The target is a GNAT family N-acetyltransferase.

Target sequence: MSEPMSSIKEVSLRRATVADAESIAKVRIESWLACYRGIIPDSYLDEMKLEDSVLHWRTILEALAVAGERICVFVAESEGQIIGFASGMLLPESKLGIEAELTALYLRPAWQRSGIGRRMLQKVAKVFQAQGVNNLLAWVISDNAAARNFYEDLGGALLREQDFNWDGLELKEAAYGWKDLSILMASVHALPTSLALH

Starting nanobody, numbered sequentially along the chain: ELQLVESGGGLVQAGGSLTVSCAASGSTITRHLWGWSRQAPGKERELVAAILNRGKTNYADTVKGRFTISRDNAKNTLYLQMNSLKPEDTAMYYCAALKYIRPSEILQLYWGQGTQVTVSG

Computed backbone of the complex, before any changes:
Amino acid sequence: MSEPMSSIKEVSLRRATVADAESIAKVRIESWLACYRGIIPDSYLDEMKLEDSVLHWRTILEALAVAGERICVFVAESEGQIIGFASGMLLPESKLGIEAELTALYLRPAWQRSGIGRRMLQKVAKVFQAQGVNNLLAWVISDNAAARNFYEDLGGALLREQDFNWDGLELKEAAYGWKDLSILMASVHALPTSLALH
Amino acid sequence: ELQLVESGGGLVQAGGSLTVSCAASGSTITRHLWGWSRQAPGKERELVAAILNRGKTNYADTVKGRFTISRDNAKNTLYLQMNSLKPEDTAMYYCAALKYIRPSEILQLYWGQGTQVTVSG
Repeated sequence: MSEPMSSIKEVSLRRATVADAESIAKVRIESWLACYRGIIPDSYLDEMKLEDSVLHWRTILEALAVAGERICVFVAESEGQIIGFASGMLLPESKLGIEAELTALYLRPAWQRSGIGRRMLQKVAKVFQAQGVNNLLAWVISDNAAARNFYEDLGGALLREQDFNWDGLELKEAAYGWKDLSILMASVHALPTSLALH
Repeated sequence: ELQLVESGGGLVQAGGSLTVSCAASGSTITRHLWGWSRQAPGKERELVAAILNRGKTNYADTVKGRFTISRDNAKNTLYLQMNSLKPEDTAMYYCAALKYIRPSEILQLYWGQGTQVTVSG
């Protein structure tokens, strides 16, 4: 009899390939449905189609072959199952004094609060750090308190909060930044890691 | 909407030189990631050269020292100067740009139609 695999199994992080597109799409849809009820209209959330998302992510993953290390996508995997993913990119122009951006970070709900989100963020940051970029930006919808707490706990500083219009909906977004990635990389060792250890 | 048009391809003898260019319209070149890729007959598309942050460049090992990527922001144009061409460089050459859209997290990939480079000899 297998224990609930998510509770006792190791998680590995690896670069995504085109073969991961469907699994990434499923994780994203599941995470949006869990995270954005009450923030994003139900009509939008209920109309998300797996096949459209798969095509979108296949397109992104195919683009990795031509992007070099300007874009990265990592998956978190437990016993052959993709349980989360993260993506980042070098910014064509710096924003808020920052040269790279975390563009997505998602985990299936059962693996949230387990340190995996931190590990994926650090993987993305390390790709850009290896290229001489020692900073990182992340945008989040302002009403997503869990994501804001996550960035703050990892030493991210609120740099800006602003209104934006998305598909007719008035929302607020917050920019969090690490102007020195040493803080993000070191905070794993210096701070309580209850999300990672239980 | 961003549009990309490559030009400058052609037939050239081995050892020769050629410059291909990519004119962008509908957006400024500095707002998107830029690079050149190529696809030889029967092969997968591969990255050839890219302009990274702060003007740094990245090249495939097979073209290092022979190819130079550059851009002219005033003309909204990306260039690939190709020297010491070899028959193995024969391919359709494409420029590409990526645009990131929040909060839907959509990356839109734009390709030009390509310009053919044929190296004989």

All structures and binding outcomes here are computed predictions, and none comes from an experiment.

## Round 1: W34→R

The swap W34→R, in the binder's CDR1, comes out behind the starting design in the prediction. The tryptophan only grazes target R70, and with arginine the binder has no reliable placement. A second positive charge near R70 may be unwelcome, or the binder's own packing may suffer. The start remains the running best.

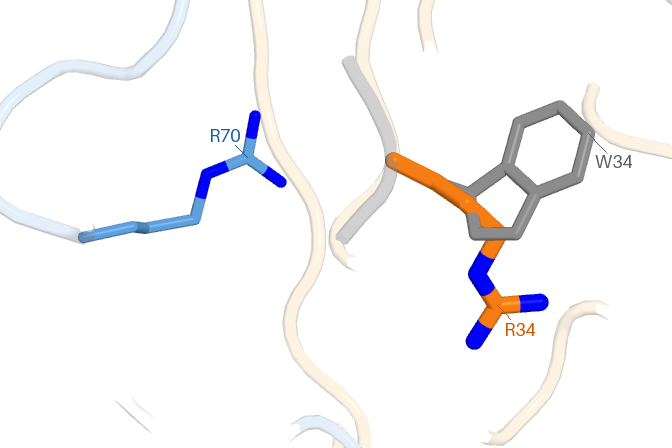
W34→R near target R70, overlaid on the earlier pose, with the old side chain gray, the new one orange and the target blue. Each close-up shows one of several predicted models, with close polar atoms joined by dashes; the discussion ignores those that don't recur across predictions.

## Round 2: L109→D

In CDR3, L109→D is predicted to diminish binding. Leucine rests against A63 on a target helix, whereas the aspartate variant finds no convincing pose. A carboxylate probably gains too little beside that methyl group to pay for shedding its water.

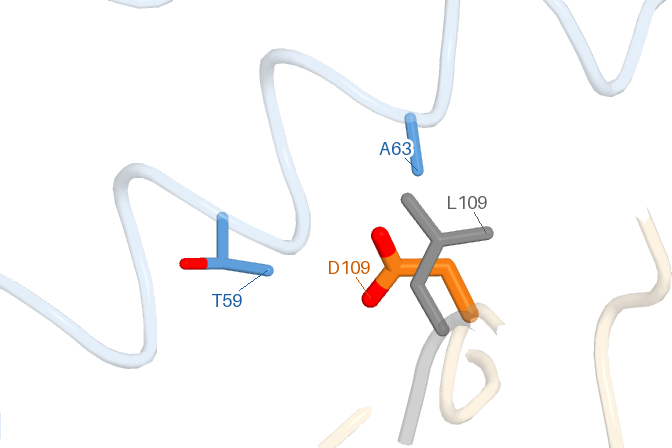
L109→D overlaid on the earlier pose, with target T59 and A63.

## Round 3: T30→Y

The CDR1 swap T30→Y leaves the prediction about level. Threonine touches and hydrogen-bonds to target E93, while tyrosine bonds to K95 in the same loop. The binder shifts, gaining contacts with target L55, E62 and A63 but losing others, including the salt bridge from its R54 to target E99. These changes seem to cancel, and T30 stays.

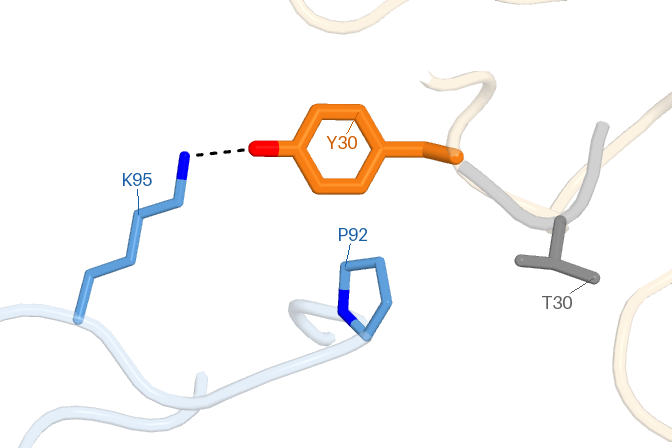
T30→Y with target P92 and K95, the old binder overlaid on the new pose.

## Round 4: Y100→L

The predicted effect of Y100→L, in CDR3, is negative. Tyrosine lies against the target's strand residues M89 and T103 and hydrogen-bonds to the T103 backbone. The leucine variant cannot be placed with confidence, perhaps because it lacks both the ring's reach and its polar tip.

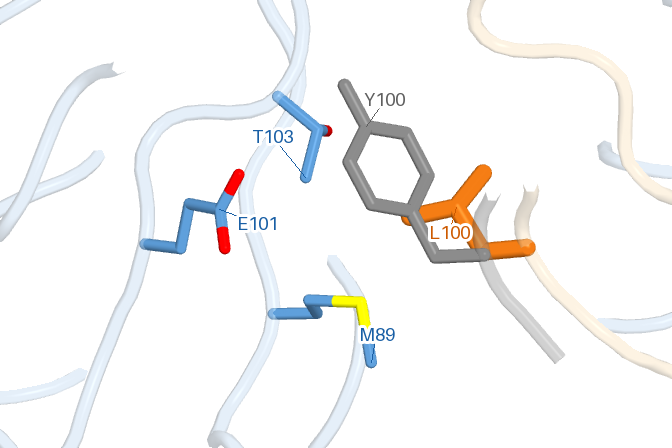
Y100→L beside target M89, E101 and T103.

## Round 5: K56→R

With K56→R in CDR2, predicted binding is stronger. Lysine has no lasting partner, but arginine forms a salt bridge with target E99 and a hydrogen bond to the Q131 backbone. Its broad guanidinium group plausibly spans acceptors that lysine cannot. Binder L33 and L52 also gain packing around target L90, although binder L98 leaves target I71. This variant becomes the running best.

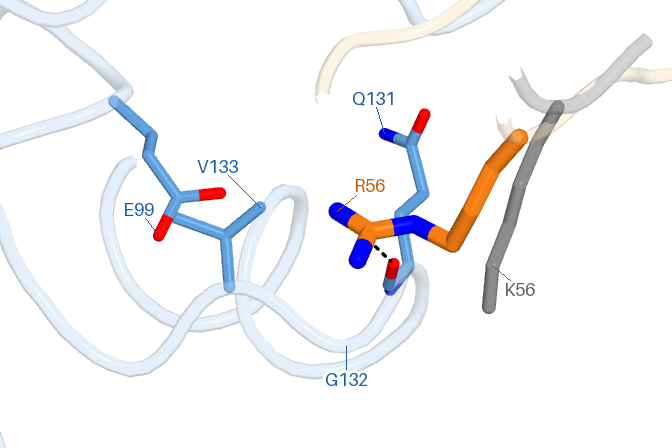
K56→R with target E99, Q131, G132 and V133.

## Round 6: L109→F

L109→F comes out far behind in the prediction. In the running best, this CDR3 leucine sits against target A63 and V66; with phenylalanine, no dependable pose emerges. Since aspartate also loses here, I suspect the helix surface needs a side chain that is both nonpolar and modest in size.

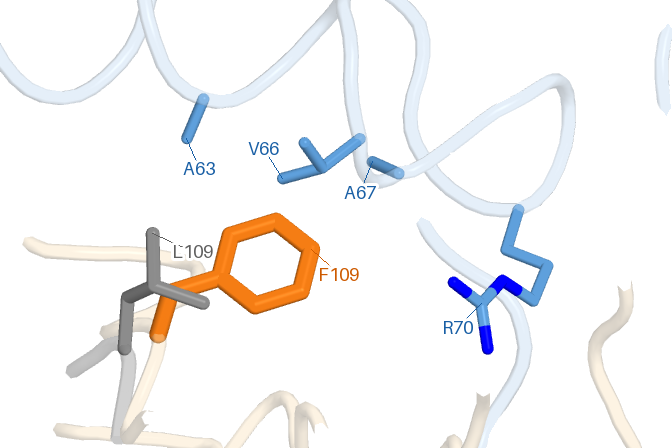
L109→F overlaid on the earlier pose, with target A63, V66, A67 and R70.

## Round 7: R102→Y

The CDR3 variant R102→Y is inferior by the score. Arginine lies against target W139 and pairs with E173, despite the like charge of K95 nearby. Tyrosine keeps the W139 contact and bonds to the backbone of target V140 and I141, which apparently does not make up for the salt bridge. Binder N53 also loses its hydrogen bond to target E99.

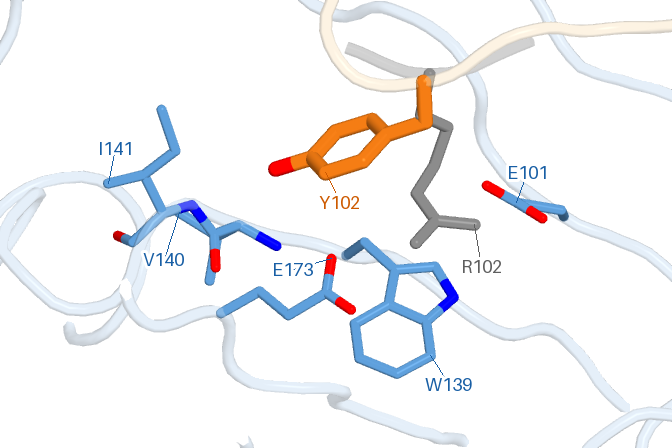
R102→Y among target E101, W139, V140, I141 and E173.

## Round 8: R102→K

Predicted binding is weaker with R102→K. Lysine preserves both the packing against target W139 and the E173 salt bridge, yet binder T30, L33 and L109 each lose an interaction. Charge alone therefore seems insufficient. Arginine's length and flat end may help seat the whole binder.

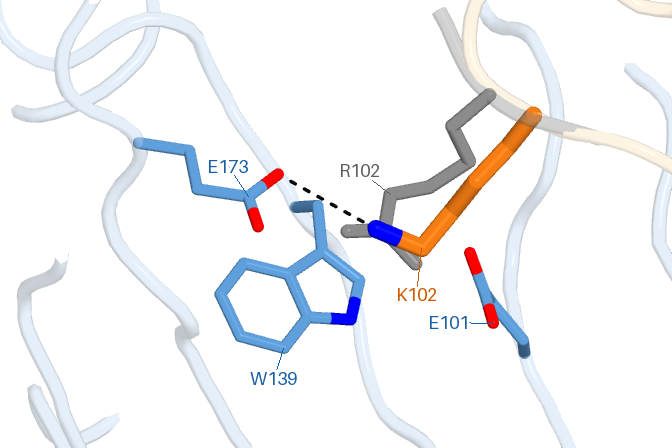
R102→K with target E101, W139 and E173.

## Round 9: Y100→F

Y100→F is predicted to diminish binding sharply. Phenylalanine retains the ring that meets target M89 and T103, but lacks the hydroxyl available for hydrogen bonding, and its pose is uncertain. That points to a role for the polar tip, though it does not establish that the particular bond to the T103 backbone is what matters.

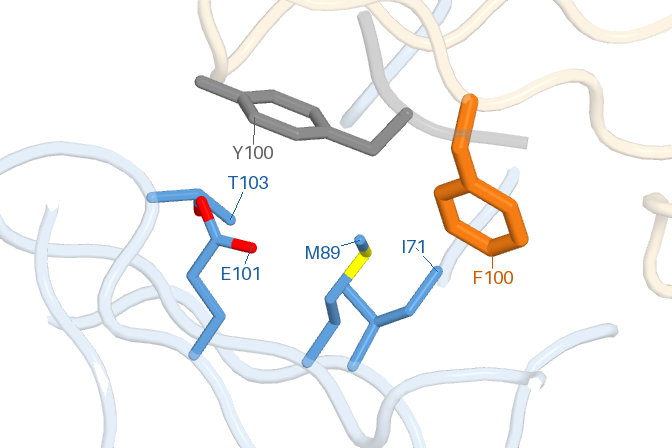
Y100→F beside target I71, M89, E101 and T103.

## Round 10: P103→Q

In CDR3, P103→Q comes out far ahead in the prediction. Proline presses against target F164 and W166, whereas glutamine only brushes the stretch from F164 to D167. Binder L33 loses its contact with target L90, and the hydrogen bonds from binder N53 and Y100 drop out. The contacts do not explain the gain, although freeing the backbone from proline's ring might let the loop settle better. Q103 joins R56 in the running best.

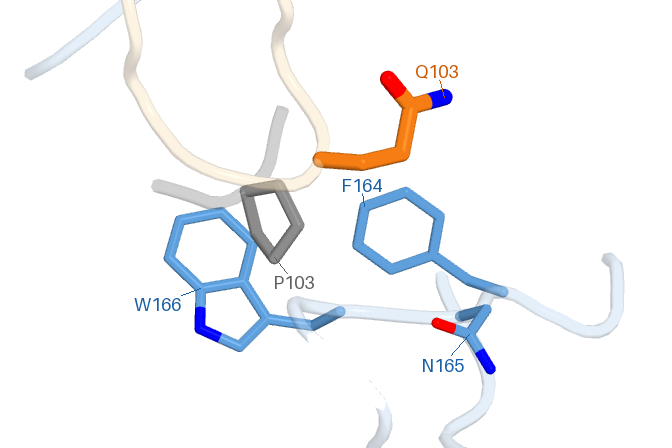
P103→Q with target F164, N165 and W166, the old binder overlaid on the new pose.

## Round 11: I106→V

The predicted effect of I106→V, in CDR3, is neutral. Isoleucine skims target H56, while valine sits more firmly against it, and binder N53 regains its bond to target E99. The extra carbon appears to matter little, and the running best keeps I106.

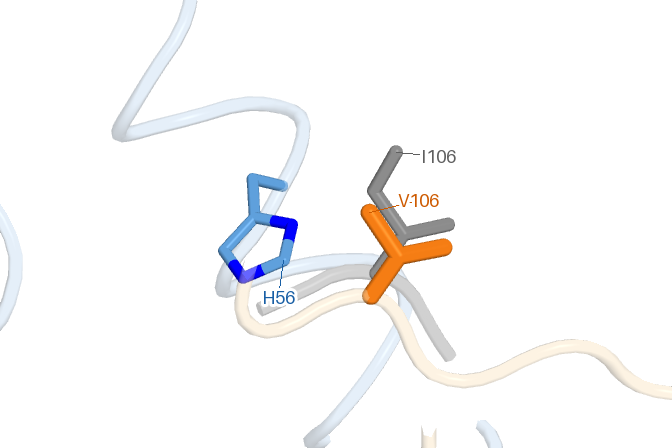
I106→V next to target H56.

## Round 12: L107→S

Predicted binding is much weaker after L107→S. This CDR3 leucine spans target I60, on a helix, and I71, on a strand. Serine touches I71 and M89 but gives up I60, and binder Y100 leaves target T103. Despite some new packing elsewhere, a small polar residue probably covers this hydrophobic patch poorly.

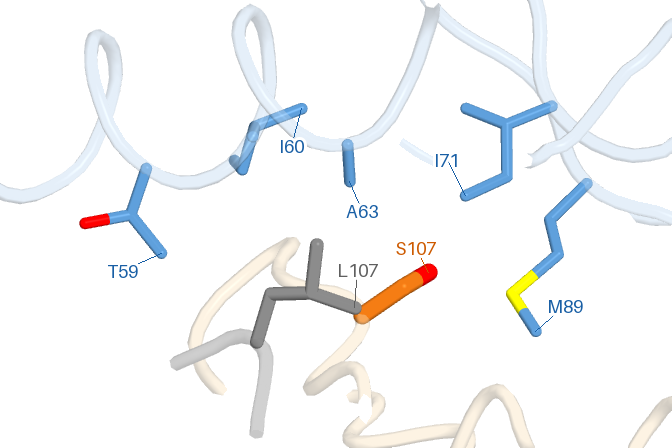
L107→S among target T59, I60, A63, I71 and M89.

## Round 13: R56→A

R56→A, in CDR2, is inferior by the score. In the running best, arginine hydrogen-bonds to the backbone of target Q131, while alanine makes no sustained contact. Added packing by binder T30 and L33 does not compensate. Together with the lysine result, this suggests that the position rewards arginine's reach and hydrogen bonding.

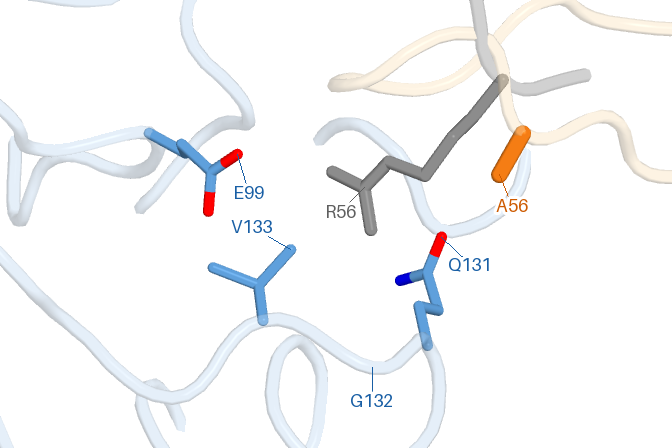
R56→A with target E99, Q131, G132 and V133.

## Round 14: E105→W

The CDR3 swap E105→W has a strongly negative predicted effect. Glutamate forms a salt bridge with target R28 and leans on W166. Tryptophan touches target H56, W57, I60, T103, W166 and H198 and adds hydrogen bonds, but forfeits the charge pair. The salt bridge may be worth more than all that surface, or the bulky indole may strain the loop.

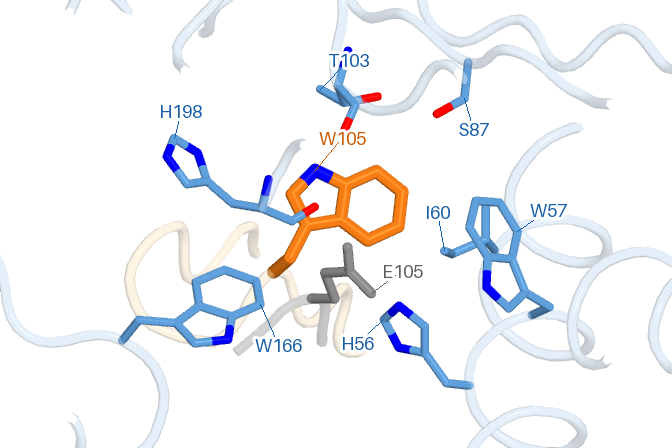
E105→W among target H56, W57, I60, T103, W166 and H198.

## Round 15: Q103→E

Q103→E roughly ties with the running best in the prediction. Glutamine's glancing contacts give way to a main-chain hydrogen bond with the backbone of target D167. Such a bond needs no particular side chain, though proline cannot donate one, which fits the idea that the backbone matters most here. Q103 stays.

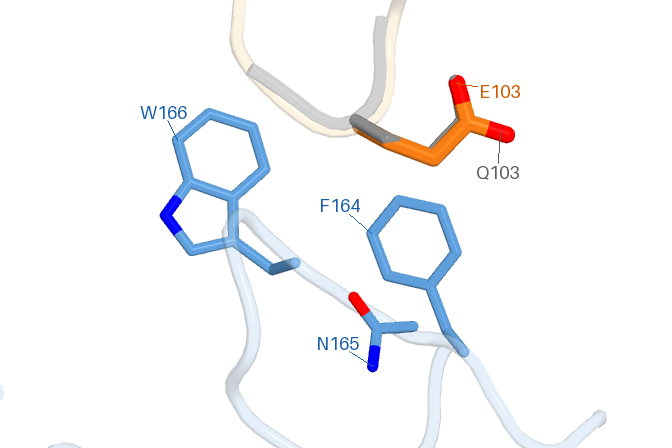
Q103→E beside target F164, N165 and W166.

## Round 16: W34→M

W34→M, in CDR1, is predicted to boost binding. Both residues hydrogen-bond to target R70 through their backbone, so the benefit is probably indirect. Binder L33 recovers its packing against target L90, N53 bonds to target E99 again, and R56 reaches the backbone of target G132. Methionine, slimmer than tryptophan and without arginine's charge, may let CDR1 and CDR2 seat better. The swap is carried forward.

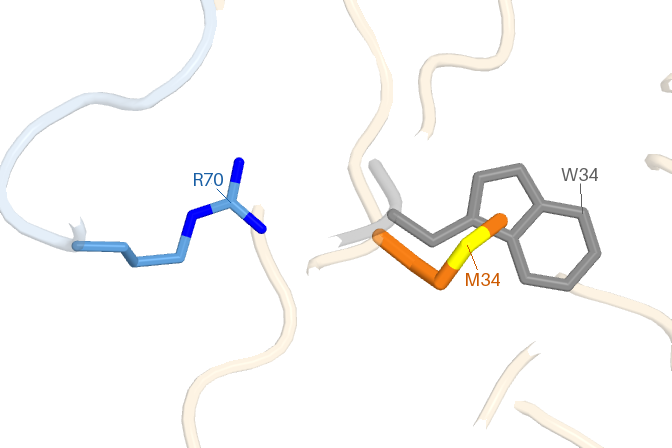
W34→M near target R70.

## Round 17: R102→L

R102→L falls far behind in the prediction. Arginine now pairs with both E101 and E173 on the target's strands while resting against W139. Leucine can form neither salt bridge, and the variant has no trustworthy pose. A purely nonpolar side chain seems badly matched to this acidic site.

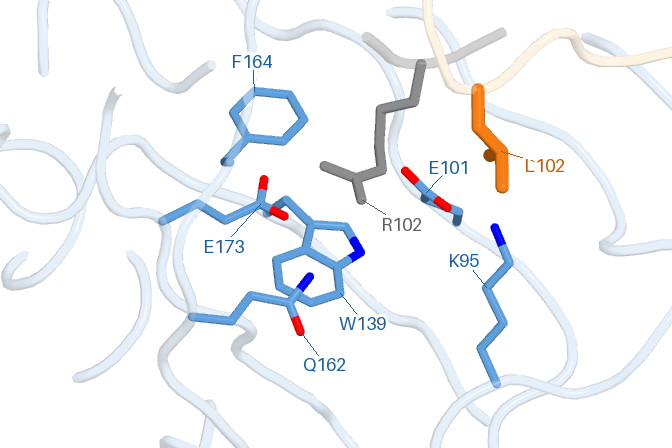
R102→L overlaid on the earlier pose, with target K95, E101, W139 and E173.

## Round 18: Y100→L

Made on the current running best, Y100→L is greatly inferior by the score. Tyrosine still lies against target M89 and T103, and leucine again leaves the placement unresolved. The hydrogen bond to the T103 backbone is already absent in this background, so tyrosine's advantage probably extends to its overall shape and fit.

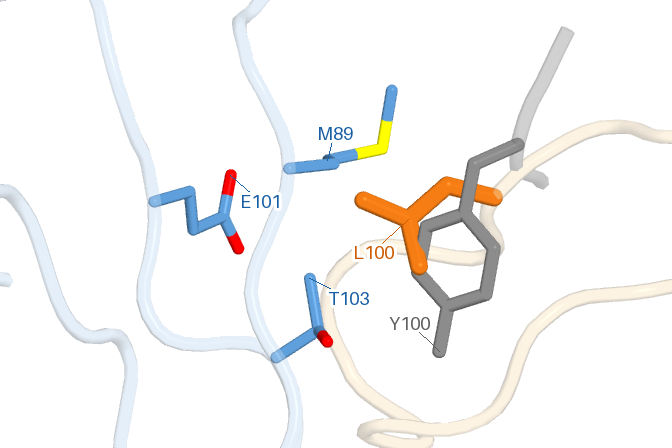
Y100→L with target M89, E101 and T103.

## What the predictions favor

The best design of the series carries W34→M, K56→R and P103→Q. It comes out far ahead of the start in the prediction, with a confidently modelled interface.

Final sequence: ELQLVESGGGLVQAGGSLTVSCAASGSTITRHLMGWSRQAPGKERELVAAILNRGRTNYADTVKGRFTISRDNAKNTLYLQMNSLKPEDTAMYYCAALKYIRQSEILQLYWGQGTQVTVSG

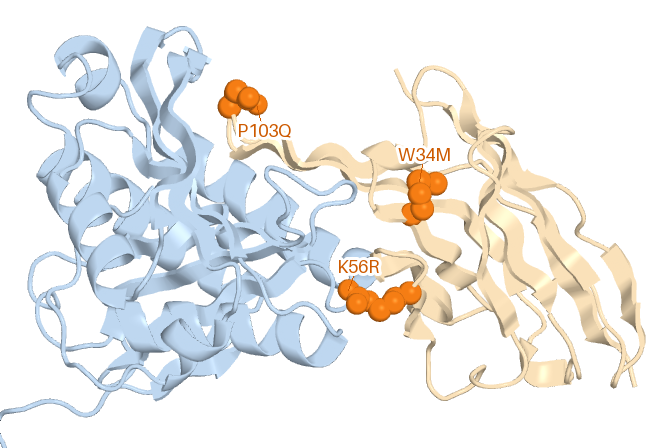
The whole final complex, with the target pale blue, the binder pale orange and the side chains changed by W34→M, K56→R and P103→Q as orange spheres.

The predictions favor a binder anchored through CDR3. They prefer tyrosine at 100 against target M89 and T103, and arginine at 102 against target W139, E101 and E173. Glutamate suits 105, opposite target R28, and leucine suits 107, across target I60 and I71. Leucine also does better at 109 than an acidic or aromatic residue, and at 103 glutamine is preferred to proline, with glutamate doing about as well.

Outside CDR3, they favor methionine at 34, whose backbone meets target R70, and arginine at 56, which joins binder N53 and R54 around target E99. Positions 30 and 106 tolerate the swaps tried.

The changes to avoid, by these predictions, are arginine at 34, lysine or alanine at 56, a small polar residue at 107, and trading the salt bridges at 102 or 105 for hydrophobic surface. Even close substitutes, phenylalanine at 100 and lysine at 102, are expected to weaken binding.